# Side-chain preferences at an antibody interface with MqsR

The surface covered on the target, the Escherichia coli mRNA interferase toxin MqsR, comprised an acid-rich stretch of helix and turn, a neighbouring loop with exposed hydrophobic side chains, and the C-terminal end. The binder was an antibody Fv.

Target sequence: MEKRTPHTRLSQVKKLVNAGQVRTTRSALLNADELGLDFDGMCNVIIGLSESDFYKSMTTYSDHTIWQDVYRPRLVTGQVYLKITVIHDVLIVSFKEK

Starting Fv: VH: QVQLQESGPGLVKPSETLSLTCTVSGFSDTRLIIHWVRQAPGKGLEWLGVIRTSGRTNYNTPFTSRLTISVDTSKNQFSLKLSSVTAADTAVYYCAREKESAFDHWGQGTLVTVSS VL: EIVLTQSPDFQSVTPKEKVTITCRASQSVAKALHWYQQKPDQSPKLLIKHASTLESGIPSRFSGSGSGTDFTLTINSLEAEDAATYYCQQNLFKSITFGQGTKLEIK

Predicted structure:
């Protein structure tokens, strides 16, 4: 399933990240490294997101109750496909070059 | 040891093309993010643009029509060309490596003077 | 575009004093703010990354703090070799900007 609105408000995402309630998959971490970013850099990108960076929200293939919000921010090193899931904390699922 | 070294002519005539090379060595990571930054005499730092080893570039807006940055991956050489130069382009030109969002290694810089 | 404004532009300082330099961003850059030292006739040198992380090999008298729009570089006990120009830099968005610089001189 897909929708054109964020499943989790961006203000809530930023609040969680600012509170340190954020983690990443290893693949997202490795992909971000190619764009010049460590984990702190990935967190800074999320905190710097605007509503205009939002692309879509979608459910996972295996569980239609789990939503993933996709953002496409532009960095100096390239445009990013940033996918996050929020349950209790922010999980950075994807952080790859578009 | 890790080194970046800028090279090129120190004097360029107005309206001509400024051409510089940054030679990079000693990094264990083969995927590099290289920036060009300049500093006019007595002035601050001005970002010009970035290139990745893949050849992908991004240029600071005022320079998009005059600036070309390229890479020769076989030599780890990164080139800068700035066309249609004026006296305002007189500066020390640096190349720098980005890692973890910061510029952790800088070349020694090369002065380019634009003069008749 | 993000404008970084440093304060002061210039400061004459005595060795062993504490020195504070500020950087204000025109909009939030989170912690994507870095500090560089440039001594006369030298290239810039990274001091602090991500607002507060000290770069390897930099003396512990240097520290950084802040997030969002307001950032501070502190030198807790100034050494004569710290006479230099200091620049803040943001690298969060699609372009990079530097502050105008703060020049420290020894009295």
């Amino acid at each position: 399933m897909e929708k054109r609105t964020p499943h989790t408000r961006l203000s809530q995402v930023k609040k969680l990240v600012n509170a340190g309630q954020v983690r990443t998959t290893r693949s997202a971490l490795l992909n971000a490294d190619e764009l010049g970013l460590d984990f702190d850099g990935m967190c800074n990108v999320i905190i710097g997101l605007s509503e205009s960076d939002f692309y879509k929200s979608m459910t996972t293939y295996s569980d239609h109750t789990i939503w993933q919000d996709v953002y496409r921010p532009r960095l100096v090193t390239g445009q990013v496909y940033l996918k996050i899931t929020v349950i209790h904390d922010v999980l950075i699922v994807s952080f790859k070059e578009k | 040891q890790v080194q970046l070294q800028e090279s090129g002519p120190g004097l360029v005539k107005p309206s001509e093309t400024l051409s510089l090379t940054c030679t990079v060595s000693g990094f264990s990571d083969t995927r590099l993010i290289i920036h060009w930054v300049r500093q006019a005499p007595g002035k601050g730092l001005e970002w010009l643009g970035v290139i990745r080893t893949s050849g992908r570039t991004n240029y600071n807006t005022p320079f998009t029509s005059r600036l070309t940055i390229s890479v020769d991956t076989s030599k780890n050489q990164f080139s800068l060309k700035l066309s249609s130069v004026t006296a305002a382009d007189t500066a020390v030109y640096y190349c720098a490596r980005e890692k973890e969002s910061a510029f952790d290694h800088w070349g020694q810089g090369t002065l380019v003077t634009v003069s008749s | 575009e993000i404008v970084l404004t440093q304060s002061p532009d210039f400061q004459s300082v005595t060795p062993k004093e504490k020195v504070t330099i500020t950087c204000r961003a025109s909009q939030s850059v989170a912690k994507a703010l870095h500090w560089y030292q440039q001594k006369p006739d030298q290239s810039p040198k990274l001091l602090i990354k991500h607002a507060s992380t000290l770069e390897s090999g930099i003396p512990s008298r240097f520290s950084g703090s802040g997030s969002g729009t307001d950032f501070t570089l502190t030198i807790n006990s100034l050494e004569a070799e710290d006479a230099a120009t200091y620049y803040c830099q943001q690298n969060l968005f699609k372009s990079i900007t530097f502050g105008q610089g703060t020049k420290l001189e020894i009295k």

All structures and binding outcomes were predicted from models of the interface, and none was measured. Binder residues are marked HC (heavy chain) or LC (light chain) and numbered sequentially along each chain; unmarked residues belong to MqsR. Each mutant was built from and compared with the template, meaning the best design up to that point.

## LC CDR3 and the loop around V76

LC K94E sent predicted binding far below that of the starting template. The lysine had rested against R74, whereas the glutamate made a backbone hydrogen bond to it, and HC R52 lost its salt bridge to E97. Placing an acid beside the target arginine thus produced no new salt bridge.

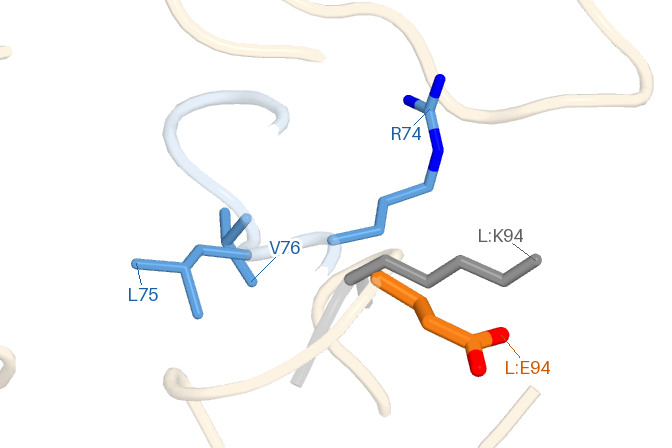
LC K94E beside R74, L75 and V76, with the old side chain gray, the new one orange and target residues blue. Here and below, any dashes link polar atoms that lie close in one sampled model; the text goes by what most predictions agree on, which may be fewer bonds.

Carrying LC A32S + LC K94S, the Fv was predicted to be a far weaker binder than the template. The original residues had lain against N44 and R74. The mutant could not be placed reliably on the target, so its contacts offered no explanation.

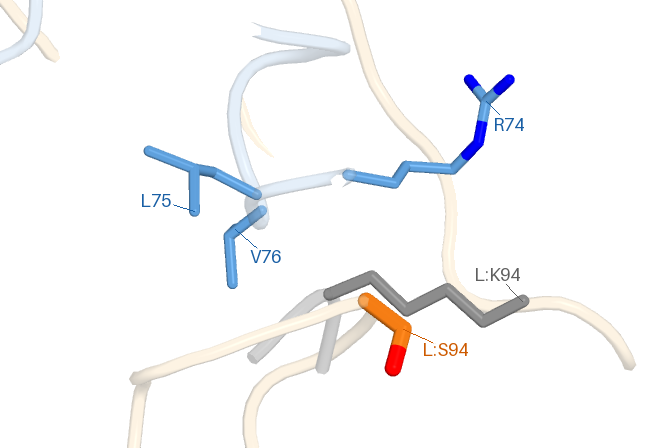
LC K94S beside R74, L75 and V76.

LC S95T was a large loss for computed binding. Serine and threonine both only grazed V76, but HC R52 lost its hydrogen bonds to the backbone of E34 and T77. The branched side chain may have acted indirectly, by shifting how the Fv sat.

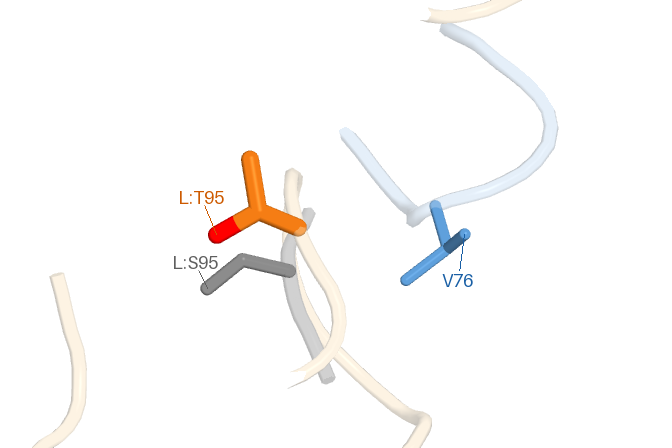
LC S95T beside V76.

## HC CDR3 and the acidic turn

The HC E100R + LC K94E mutant was modelled to engage MqsR more strongly than the template did, and both swaps were carried forward. HC E100 had sat close to the like-charged D38; arginine formed a salt bridge there, although the backbone bonds from HC positions 100 and 101 to G36 disappeared. LC E94 lay against R74 and bonded to its backbone. Since LC K94E alone had been harmful, the gain most likely came from the charge reversal facing D38.

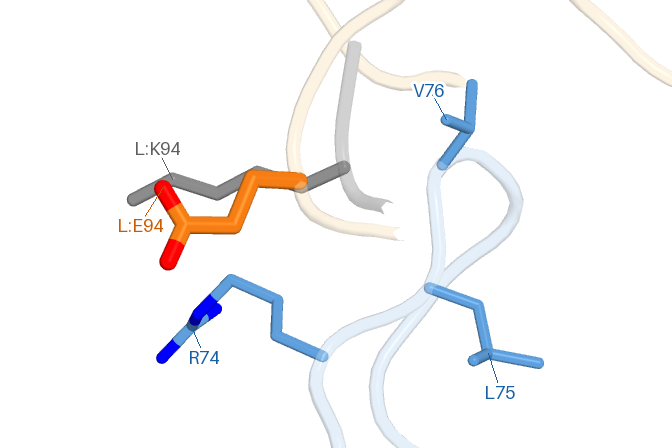
LC K94E, from the double mutant, beside R74, L75 and V76.

## The CDR1 loops and LC CDR3

What HC I33M + LC F93L did was sharply reduce predicted binding. Methionine settled against L35, which isoleucine had only skimmed. Leucine, however, gave up the phenylalanine's packing against V45, G48, P73 and L75 for glancing contacts, and hydrogen bonds to E34, N44 and V76 were lost elsewhere. An underfilled site was a plausible cause, but the swaps were not separated.

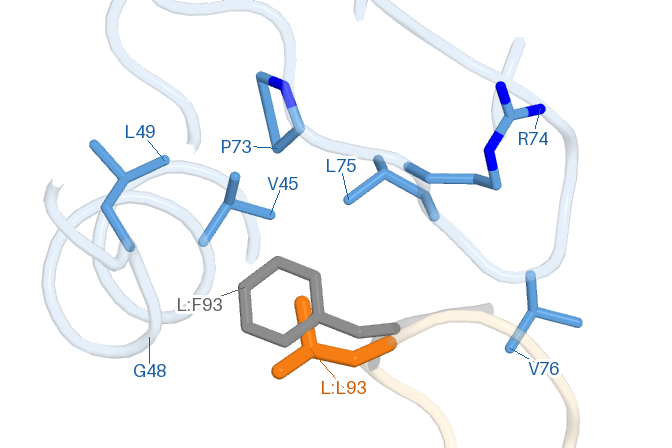
LC F93L among V45, G48, L49 and P73 to V76.

HC D29E + LC A30V made the modelled Fv bind slightly worse. Neither acid at HC position 29 held a steady contact, and valine touched N44 and I47 as alanine had. The small cost may have reflected changes elsewhere, including loss of the salt bridge from HC R31 to E34 and the hydrogen bond from LC K31 to N44.

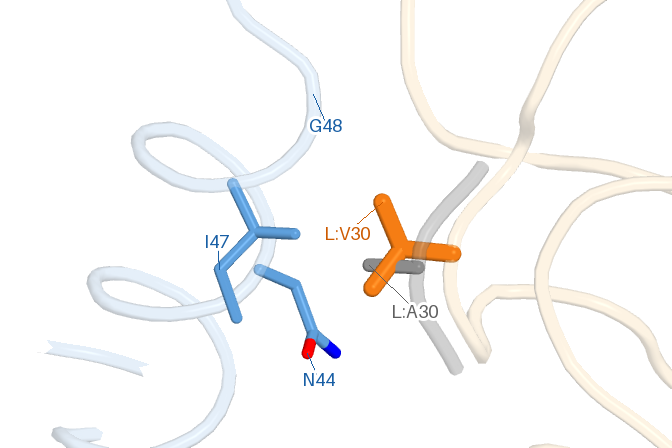
LC A30V beside N44, I47 and G48.

With LC E94K + LC S95T, predicted binding was essentially flat, and the template was retained. The restored lysine kept the backbone bond to R74, and threonine again only brushed V76. LC S95T had been very costly in the starting design, so the effects of these positions appeared to depend on their surroundings.

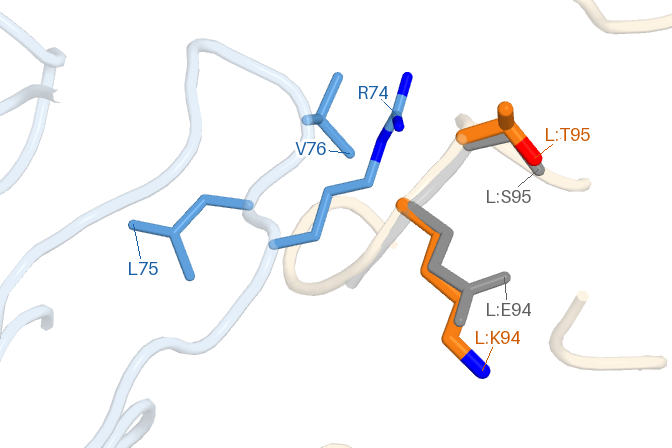
LC E94K + LC S95T beside R74, L75 and V76.

Carrying HC I33Y + LC F93W, the Fv was expected to be a much weaker binder. Tyrosine added hydrogen bonds to the backbone of E34, L35 and G36, while tryptophan kept G48 and L75 but lost V45 and P73. HC R31 and HC R52 lost their bonds to E34, and HC W47 left V76. The larger rings may have displaced more useful interactions than they supplied.

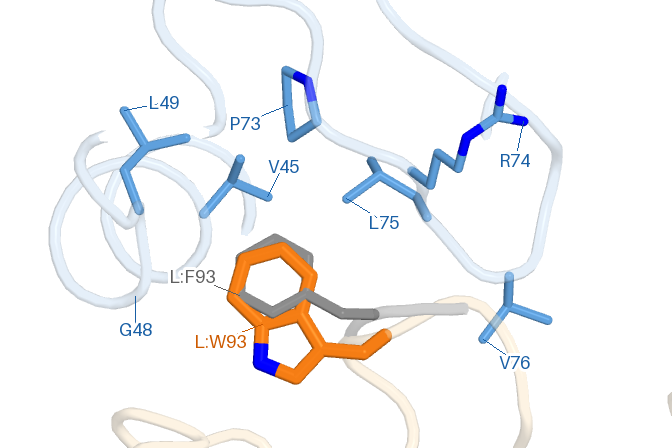
LC F93W among V45, G48, L49 and P73 to V76.

LC F93K was a gain for predicted binding, and this mutant became the template. In place of the aromatic packing, lysine hydrogen-bonded to the backbone of G48 and paired its own backbone with that of V76. HC I33, HC V50 and HC R52 gained packing on L35, V76 and T77 respectively, although HC R100 lost its salt bridge to D38. A flexible side chain ending in an amine can reach exposed carbonyls near a helix end, which may explain the preference.

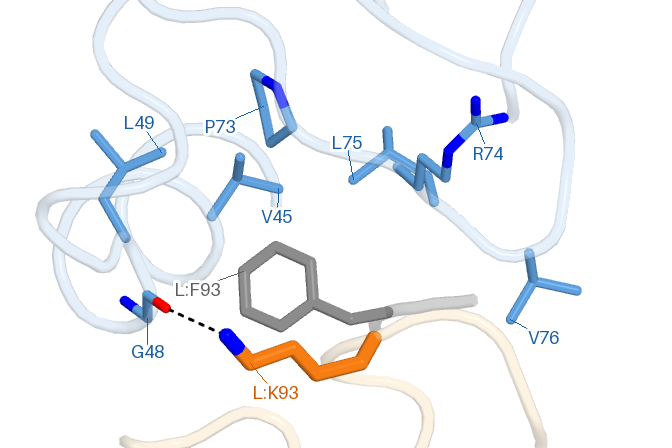
LC F93K among V45, G48, L49 and P73 to V76.

## The surroundings of V76 and the rim at D33

The HC N58G + LC I96V mutant engaged the target less strongly in the prediction. Glycine, having no side chain, could not keep the asparagine's hydrogen bond to the V76 backbone, whereas valine still touched V76. The missing bond was a likely contributor, though neither swap was tested alone and HC I33 also lost its packing.

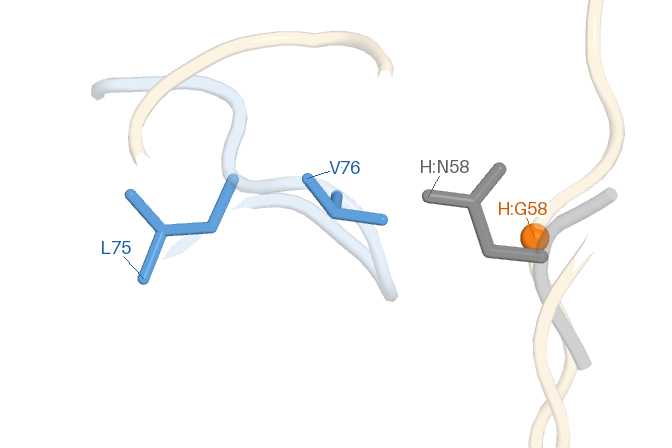
HC N58G beside L75 and V76.

HC D29E left computed binding about where it was, and the template stood. The aspartate had been near the like-charged D33, while glutamate made no lasting contact. Any relief may have been offset by HC K99 losing its salt bridge to D33 and HC V50 leaving V76.

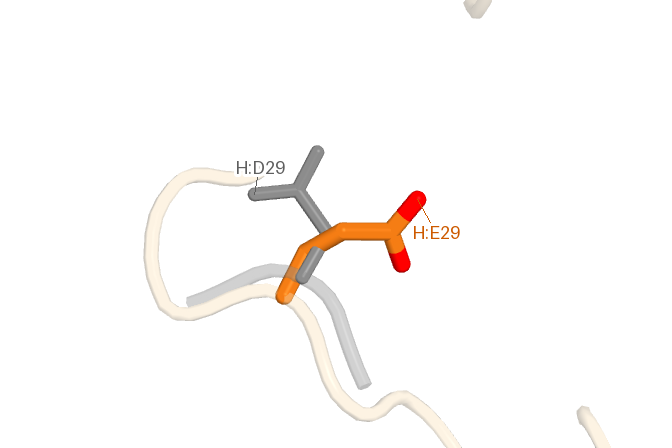
HC D29E, with no target residue near enough to be drawn.

## Along the helix from G48 to the turn at G36

LC K93F + LC E94N made the Fv bind far worse in the model. Phenylalanine regained packing on V45 and P73 but could not hydrogen-bond to G48 as lysine had, while asparagine stayed against R74. The salt bridge from HC R100 to D38 returned without rescuing the mutant. This agreed with the earlier preference for lysine, although LC E94N may have shared the cost.

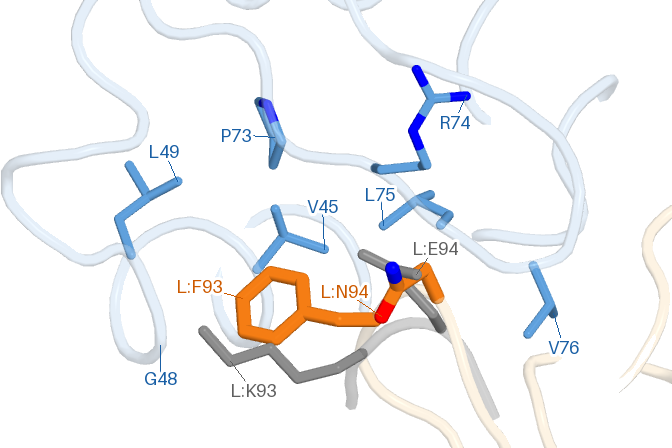
LC K93F + LC E94N among V45, G48, L49 and P73 to V76.

With LC H50N + LC S95V, predicted binding stayed roughly level, and neither swap was kept. Asparagine preserved the histidine's contacts with D40 and N44 but not with D38, and valine, like serine, scarcely reached V76. The histidine's bond to D38 therefore seemed dispensable here.

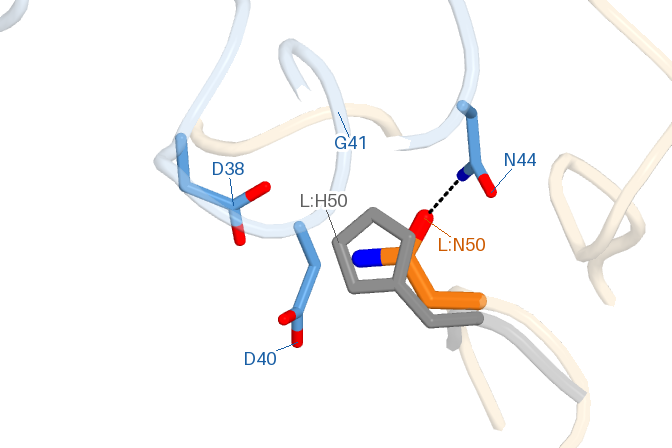
LC H50N beside D38, D40, G41 and N44.

Carrying HC D29E + HC E98Q, the Fv was predicted to be a slightly stronger binder, and it became the template. HC E29 again avoided D33. Glutamine kept the glutamate's packing on G36 and added a hydrogen bond to its backbone, which an amide can donate and a carboxylate cannot. LC K93 also settled against G48. Because HC D29E alone had been neutral on the same template, HC E98Q was the likelier source of the small gain.

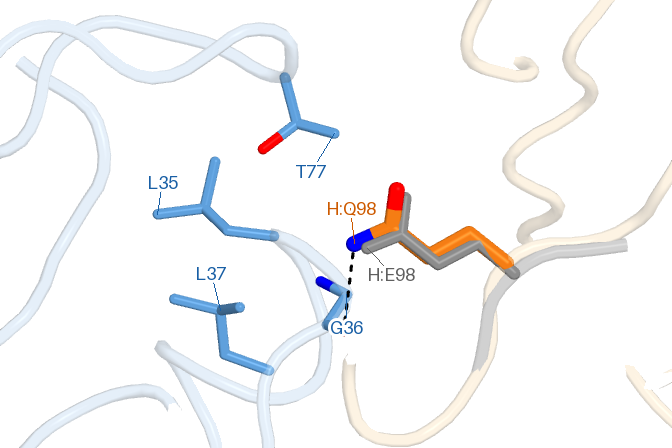
HC E98Q beside L35, G36, L37 and T77.

## The interface as a whole

The best design carried HC D29E + HC E98Q + HC E100R + LC F93K + LC K94E. Its interface was modelled with confidence, and it was predicted to bind far better than the starting Fv.

Final Fv: VH: QVQLQESGPGLVKPSETLSLTCTVSGFSETRLIIHWVRQAPGKGLEWLGVIRTSGRTNYNTPFTSRLTISVDTSKNQFSLKLSSVTAADTAVYYCARQKRSAFDHWGQGTLVTVSS VL: EIVLTQSPDFQSVTPKEKVTITCRASQSVAKALHWYQQKPDQSPKLLIKHASTLESGIPSRFSGSGSGTDFTLTINSLEAEDAATYYCQQNLKESITFGQGTKLEIK

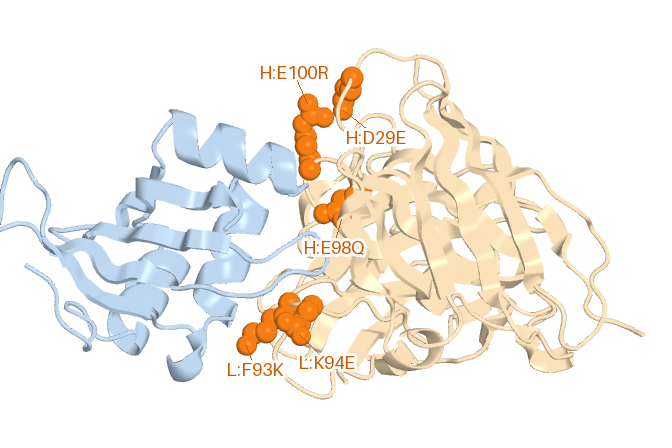
The final complex, with MqsR pale blue, the binder pale orange and the side chains that differ from the start as orange spheres.

Opposite the acidic stretch from D33 to D38, the predictions favored replacing HC CDR3 acids with arginine at HC position 100 and, more modestly, glutamine at HC position 98. Removing repulsion may have mattered more than the arginine's salt bridge, which did not persist. At LC position 93 they favored lysine, able to bond to the G48 backbone, over phenylalanine.

The rest of the modelled interface rested on HC W47, HC V50 and LC I96 as hydrophobic partners for V76, the HC N58 amide at its backbone, and basic side chains facing target acids: HC R31 at E34, HC K99 at D33, LC K49 at D38, and HC R52 and HC R56 at E97. The predictions disfavored methionine or tyrosine at HC position 33, leucine or tryptophan at LC position 93, and glycine at HC position 58, although each was seen only in a double mutant. LC positions 94 and 95 followed no simple rule, so swaps there call for a fresh assessment in each template.